The target is a cupin type-2 domain-containing protein.

Target sequence: MPGYSARPPAIPTLLVDDAVVRVTRWDFEPGAATGHHVHGMGYVVVTMTECEFLIEDATGEHRLKRPVGEVYRRDAGVEHNVINGGKKPMSFIEIEYK

Starting nanobody, numbered sequentially along the chain: QVQLVESGGGSVQAGGSLRLSCAASGNTFSNNPVGWFRQAPGKEREGVAALLPSSGLKYYADSVKGRFTVSLDNAKNTVYLQMNSLKPEDTALYYCAAMEAYFGFVTLEEGWYAYWGQGTQVTVSA

Here is the predicted structure of the unmutated complex.
Amino acid sequence: MPGYSARPPAIPTLLVDDAVVRVTRWDFEPGAATGHHVHGMGYVVVTMTECEFLIEDATGEHRLKRPVGEVYRRDAGVEHNVINGGKKPMSFIEIEYK
Amino acid sequence: QVQLVESGGGSVQAGGSLRLSCAASGNTFSNNPVGWFRQAPGKEREGVAALLPSSGLKYYADSVKGRFTVSLDNAKNTVYLQMNSLKPEDTALYYCAAMEAYFGFVTLEEGWYAYWGQGTQVTVSA
């Protein structure tokens, strides 16, 4: 059933958008999701809380827990639905490089 | 204010083709992610295709993949949906939609789209 989500929406807050980078804070209530999407830029994530991710992609569902302050990078073309699979609010900073 | 106007709808026999157009005010499609949606009678609106102008990234619903193509003409500030090998199941009111600028992804989730056209009817007879 692509094209809609039964979950609460993840909330983006634009922090920086200039010629070089775009920085967005993402806030997720428990069970909140971005919905299925495909990234147009490579990006870095910095967790601002402990994050219990539930990730849906072409290979299925993936659960992973990341501690606060963890940093990782993903390439352009990542296609997934990002869900807060935990019982607490989670947030992270996403830094997209142009 | 962003204004979107669809055109190109009509009636066609199964197996035929149509090209829908979506003209926008200003330079909307140079920056804003754009999507095509459709609503068949008695059904919920569903995403069909999406385009991220900044990267050229395109995304399609599984039901139309290989048959529909979304494209952009920057000079005309117009997005097209080329629909080939049409089926009766493609009968629907087709909407063009755009997000606020500054998003760097494509999605078929209608909740991300802020601006909507009035729709153009496509009818595919058996």

All structures and binding outcomes described here come from computational prediction rather than measurement.

## Variant 1: Y102R

In the presence of Y102R, predicted binding appears enhanced. In the nanobody's CDR3, Y102 hydrogen-bonds to target R22 through its backbone. Arginine keeps that bond and also rests against target L14, a contact that suits the greasy stem of its long side chain and may contribute to the gain. This variant becomes the template, the design on which further mutations are made.

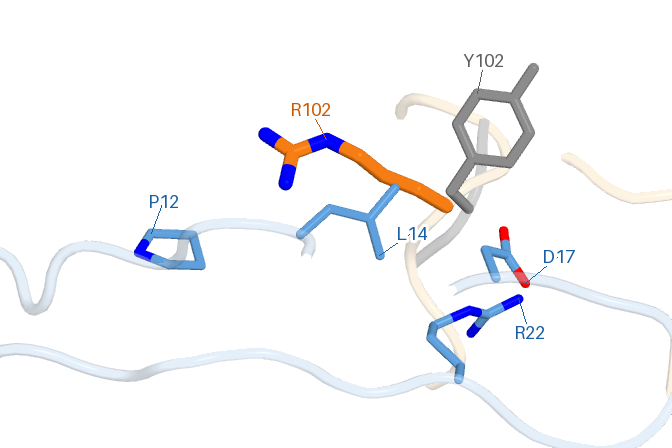
Y102R near target L14, D17 and R22, with the old side chain in gray, the new one in orange and target residues in blue. The close-ups each come from a single predicted structure, whose polar contacts are dashed; the text goes by what most predictions agree on, which may be fewer bonds.

## Variant 2: G111R

Next to the template, the G111R variant is predicted to bind worse. G111 in CDR3 has no stable contact with the target. Arginine reaches target P9 and hydrogen-bonds to the backbone of target A33 and T34, while nanobody Y59 gains a hydrogen bond to target H36. These added contacts do not explain the loss, and the template is unchanged.

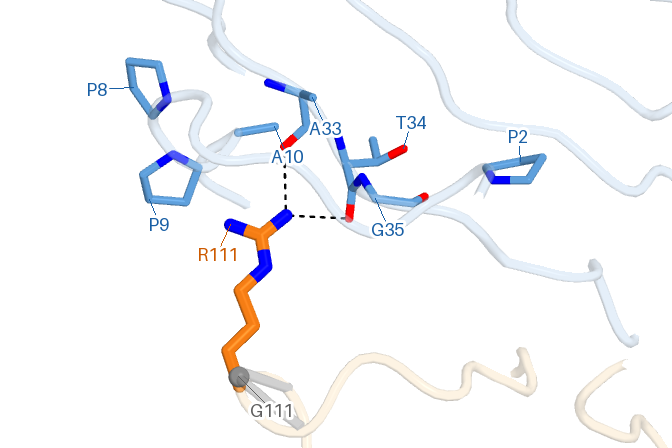
G111R beside target P9, A33 and T34.

## Variant 3: L57D

With L57D, modelled binding drops sharply. L57 in CDR2 lies against target V38, pairing two hydrophobic side chains. The aspartate variant has no reliable predicted placement on the target, possibly because a charge is costly to shield from water beside valine. Leucine stays.

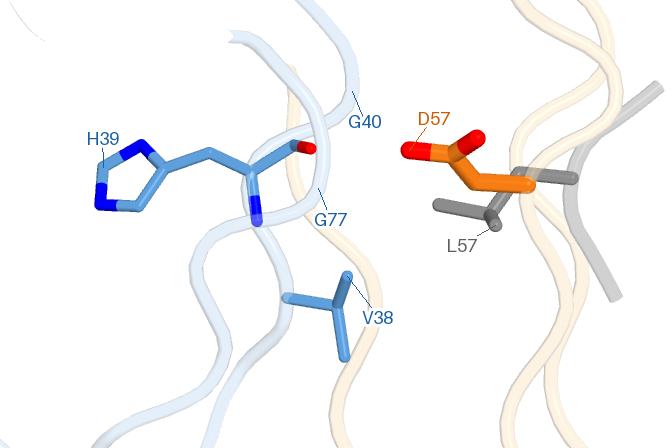
L57D beside target V38, H39 and G40.

## Variant 4: S55K and F103D

In the presence of S55K and F103D, predicted binding appears greatly diminished. S55 in CDR2 only grazes target G40, while F103 in CDR3 rests on target P12. The variant cannot be docked with confidence. Replacing an aromatic ring with a charge next to proline is a plausible cause, but the lysine may also matter. Neither mutation is kept.

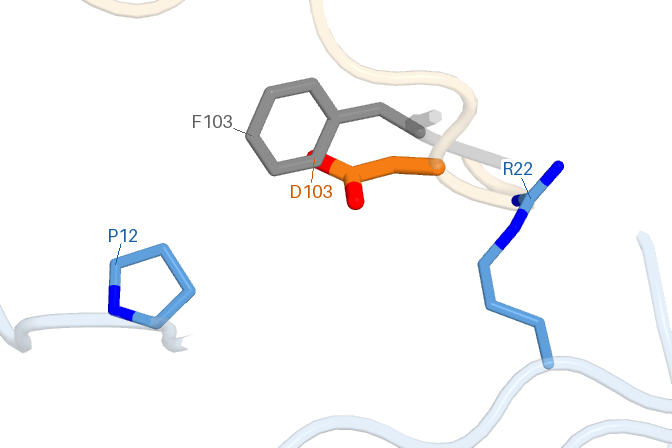
F103D near target P12 and R22.

## Variant 5: R102F

Next to the template, the R102F variant is expected to bind about equally well. Phenylalanine preserves both the contact with target L14 and the backbone hydrogen bond to target R22. A positive charge therefore seems unnecessary here, and the template retains arginine.

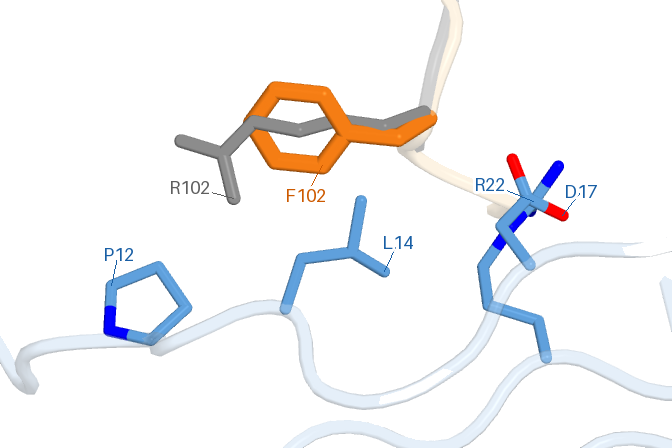
R102F near target L14, D17 and R22.

## Variant 6: R102H

With R102H, modelled binding holds roughly steady. Histidine keeps the backbone bond to target R22 but loses L14, while nanobody E109 picks up a contact with target H36. Touching L14 thus appears dispensable, and the contacts do not fully explain why tyrosine fares worse than arginine. R102 remains.

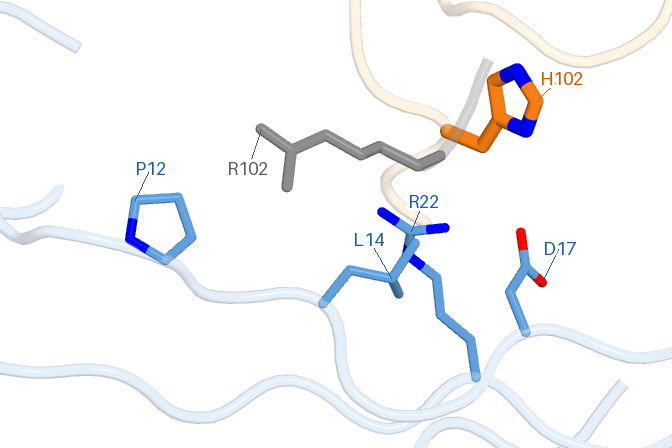
R102H near target L14, D17 and R22.

## Variant 7: V106E

In the presence of V106E, predicted binding appears severely diminished. V106 in CDR3 both touches target V38 and forms a backbone-to-backbone hydrogen bond with it, as neighboring strands do. Glutamate leaves the binding mode uncertain. Valine favors an extended backbone and offers a nonpolar surface, so the mutation probably undermines both roles. It is discarded.

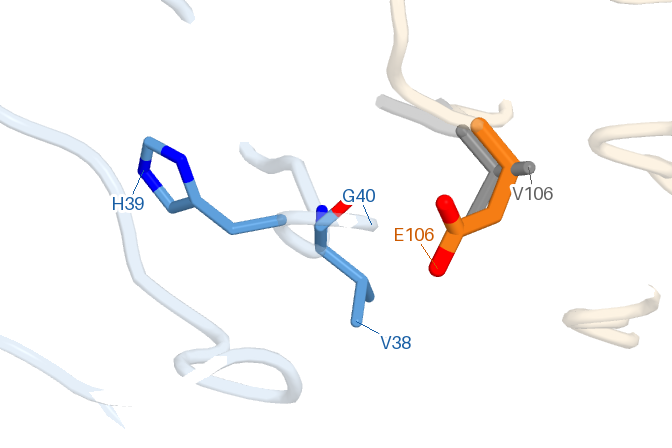
V106E, overlaid on the template's pose, beside target V38, H39 and G40.

## Variant 8: R102Y and F103L

Next to the template, the variant with R102Y and F103L is predicted to bind worse. Y102 touches target L14, but the backbone bond to target R22 moves from position 102 to 103. L103 keeps the contact with target P12, and nanobody F105 gains one with target W26. Since tyrosine has already proved less favorable at 102 in the predictions, the loss cannot be pinned on leucine. Both mutations are dropped.

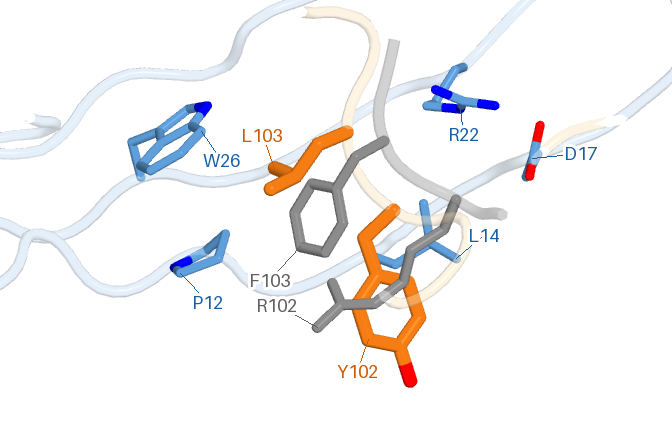
R102Y and F103L near target P12, L14, R22 and W26.

## Variant 9: L57K, R102H and F103H

With L57K, R102H and F103H, modelled binding falls steeply. The template residues touch target V38, L14 and P12, respectively, and no dependable pose emerges for their replacements. R102H is tolerated alone, which points toward the other two mutations, each putting a more polar group against a nonpolar partner. The template stands.

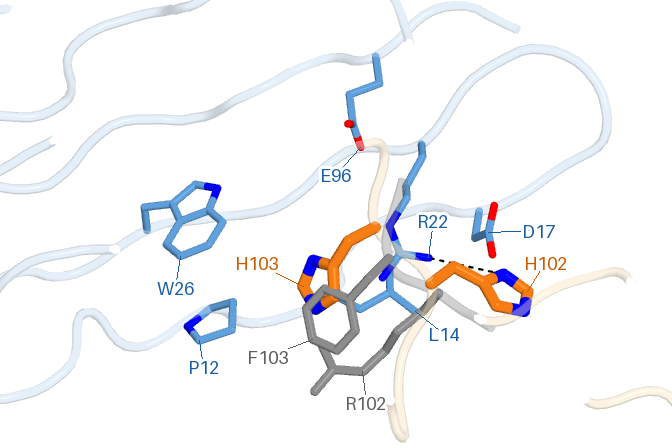
R102H and F103H near target P12, L14 and R22.

## Variant 10: L57N

In the presence of L57N, predicted binding appears greatly diminished. Asparagine is close to leucine in size and uncharged, yet the contact with target V38 gives way to an uncertain pose, as it does with aspartate. This suggests that polarity is enough to upset the site. Leucine is retained.

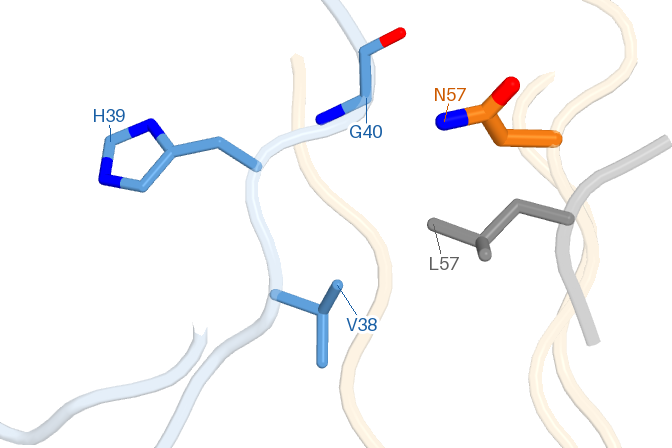
L57N beside target V38, H39 and G40.

## Variant 11: L57I, F105M and G111A

Next to the template, the variant with L57I, F105M and G111A is expected to bind far worse. L57 normally meets target V38, F105 in CDR3 lies against target H37, and G111 has no lasting partner. All the replacements are nonpolar, yet the nanobody cannot be placed reliably. Shape may matter as much as hydrophobicity, though the individual effects cannot be separated. None is carried forward.

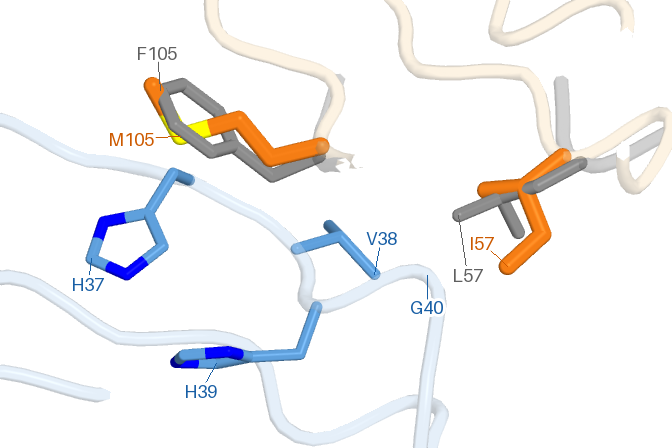
F105M and L57I beside target H37, V38 and G40.

## Variant 12: T107P and E109D

With T107P and E109D in CDR3, modelled binding drops sharply. T107 hydrogen-bonds to the backbone of target H36 and touches H37, while E109 lies against target G35. The variant's pose is unresolved. Proline has no hydrogen-bond donor and constrains the loop, and aspartate has less reach than glutamate, so either could be responsible. Both are rejected.

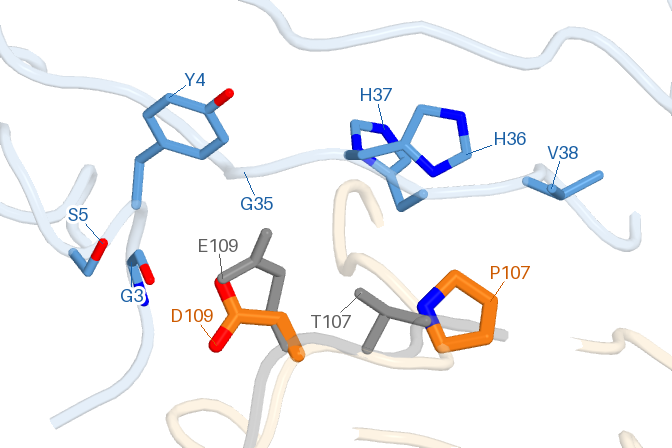
T107P and E109D, overlaid on the template's pose, near target G35, H36 and H37.

## Variant 13: F103H and F105L

In the presence of F103H and F105L, predicted binding appears diminished. The two phenylalanines cover target P12 and H37, and without them the predicted placement is unreliable. Broad aromatic faces may suit these ring-shaped partners better than a polar histidine or a branched leucine does. Both phenylalanines stay.

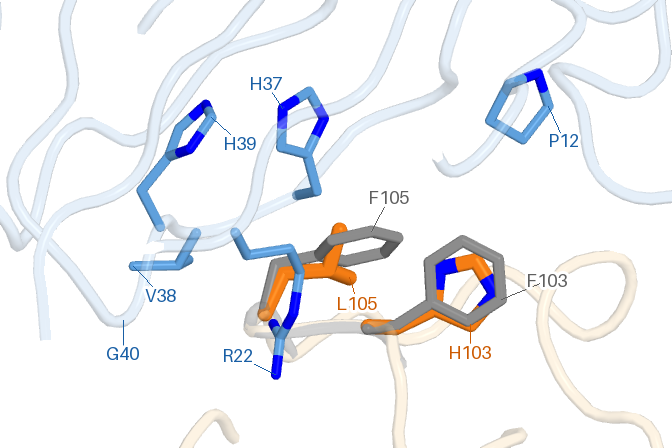
F105L and F103H, overlaid on the template's pose, near target P12 and H37.

## Variant 14: G104K and F105L

Next to the template, the variant with G104K and F105L is predicted to bind much worse. G104 in CDR3 makes a backbone-to-backbone hydrogen bond with target G40, and F105 rests on target H37. No trustworthy pose is found. Lysine could crowd the site or be repelled by nearby target R22, but the loss of the F105 ring may also contribute. The template is unchanged.

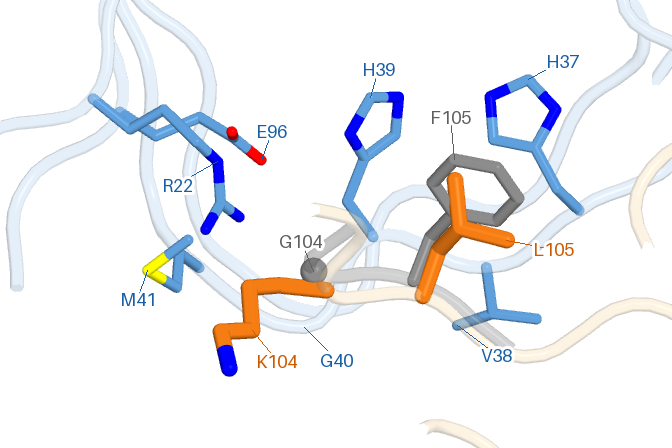
G104K and F105L near target R22, H37, G40 and M41.

## Variant 15: G104S and G111R

With G104S and G111R, modelled binding rises. Serine preserves glycine's backbone bond to target G40, adds a hydrogen bond to target R22 and touches target M41. R111 again reaches target P9 and the backbone of A33 and T34, where glycine has no stable contact.

Because G111R alone is unfavorable on this same template, the gain most likely depends on G104S, whose small hydroxyl-bearing side chain can engage R22 without much added bulk. Whether arginine helps alongside it is unknown. Both mutations enter the template.

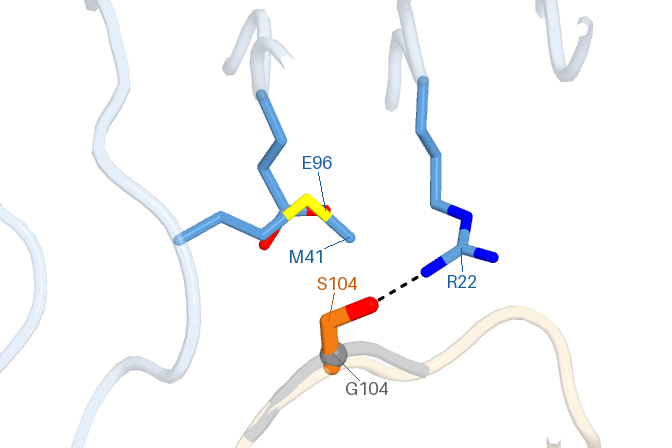
G104S beside target R22, M41 and E96.

## Variant 16: F29L and A101P

In the presence of F29L and A101P, predicted binding appears diminished. Position 29 in CDR1 has no stable target contact with either side chain, and P101 in CDR3 keeps alanine's backbone hydrogen bond to target R22. The contacts offer no explanation, although altered loop support or flexibility is possible. Neither mutation is kept.

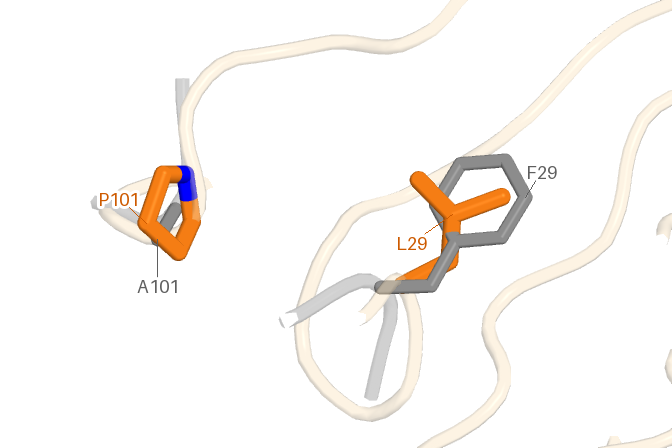
A101P and F29L, with no target residue close enough to show.

## Variant 17: L57V

Next to the template, the L57V variant is expected to bind worse. Valine still touches target V38, and the decline is milder than those seen with aspartate or asparagine on the earlier template. It supplies nonpolar character, but its shorter side chain may fit less snugly in these surroundings. The template keeps leucine.

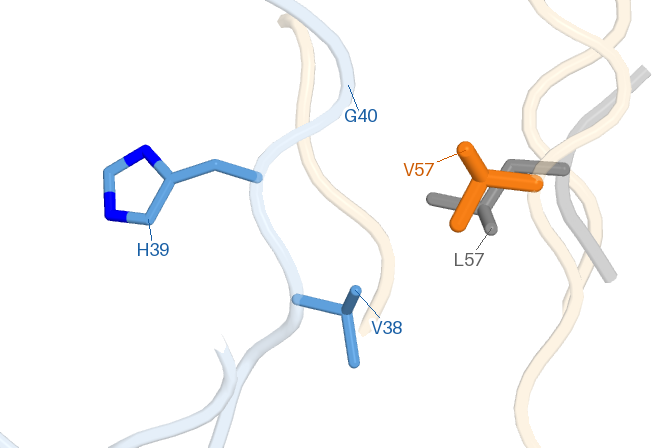
L57V beside target V38, H39 and G40.

## Variant 18: P53A, L57V and Y59V

With P53A, L57V and Y59V, all in CDR2, modelled binding rises. Position 53 has no stable target contact before or after. V59 keeps tyrosine's contact with target V38 but gives up H36 and E79, including the hydrogen bond to E79. V57 now touches target G40 as well as V38, and nanobody S55 also settles against G40.

Since L57V alone is unfavorable, the gain appears to need P53A, Y59V or both. Removing a rigid proline and a bulky tyrosine may let CDR2 sit closer to the target. All three mutations are carried forward.

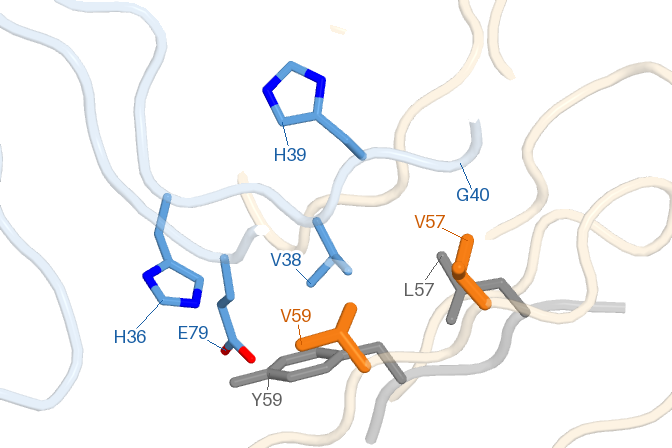
Y59V and L57V near target H36, V38, G40 and E79.

## The resulting design

The best design overall carries P53A, L57V, Y59V, Y102R, G104S and G111R. It has a confidently modelled interface and is predicted to bind far better than the starting nanobody.

Final sequence: QVQLVESGGGSVQAGGSLRLSCAASGNTFSNNPVGWFRQAPGKEREGVAALLASSGVKVYADSVKGRFTVSLDNAKNTVYLQMNSLKPEDTALYYCAAMEARFSFVTLEERWYAYWGQGTQVTVSA

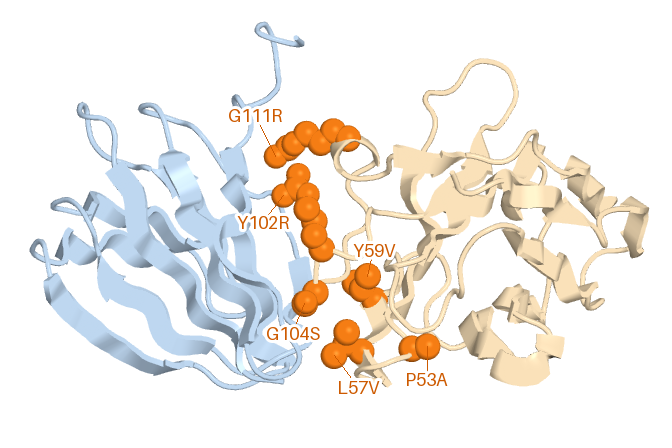
The whole final complex, with the target in pale blue, the nanobody in pale orange and side chains that differ from the start as orange spheres.

## What the predictions favor

The predictions favor a CDR3 that follows target residues H36 to G40, held by hydrogen bonds from nanobody S104, V106 and T107. They favor a small polar side chain at 104 to engage target R22, valine at 106 against V38, and phenylalanines at 103 and 105 against P12 and H37, although the phenylalanines are only tested in combinations. Nanobody W112, never mutated, touches target P12, W26 and T34. Position 102 is more permissive, accepting arginine, phenylalanine or histidine while its backbone bonds to R22.

In CDR2, the predictions favor nonpolar side chains around target V38: leucine at 57 in the original loop, or valine there together with A53 and V59. The hydrogen bond to target E79 appears dispensable in that setting.

The clearest things to avoid are aspartate or asparagine at 57 and glutamate at 106, all facing target V38. Combinations that remove the rings at 103 or 105, or alter T107 and E109, also fare poorly. Extra contacts do not ensure better predicted binding, and mutations such as G111R and L57V, unfavorable alone, are best judged together with the other changes they accompany.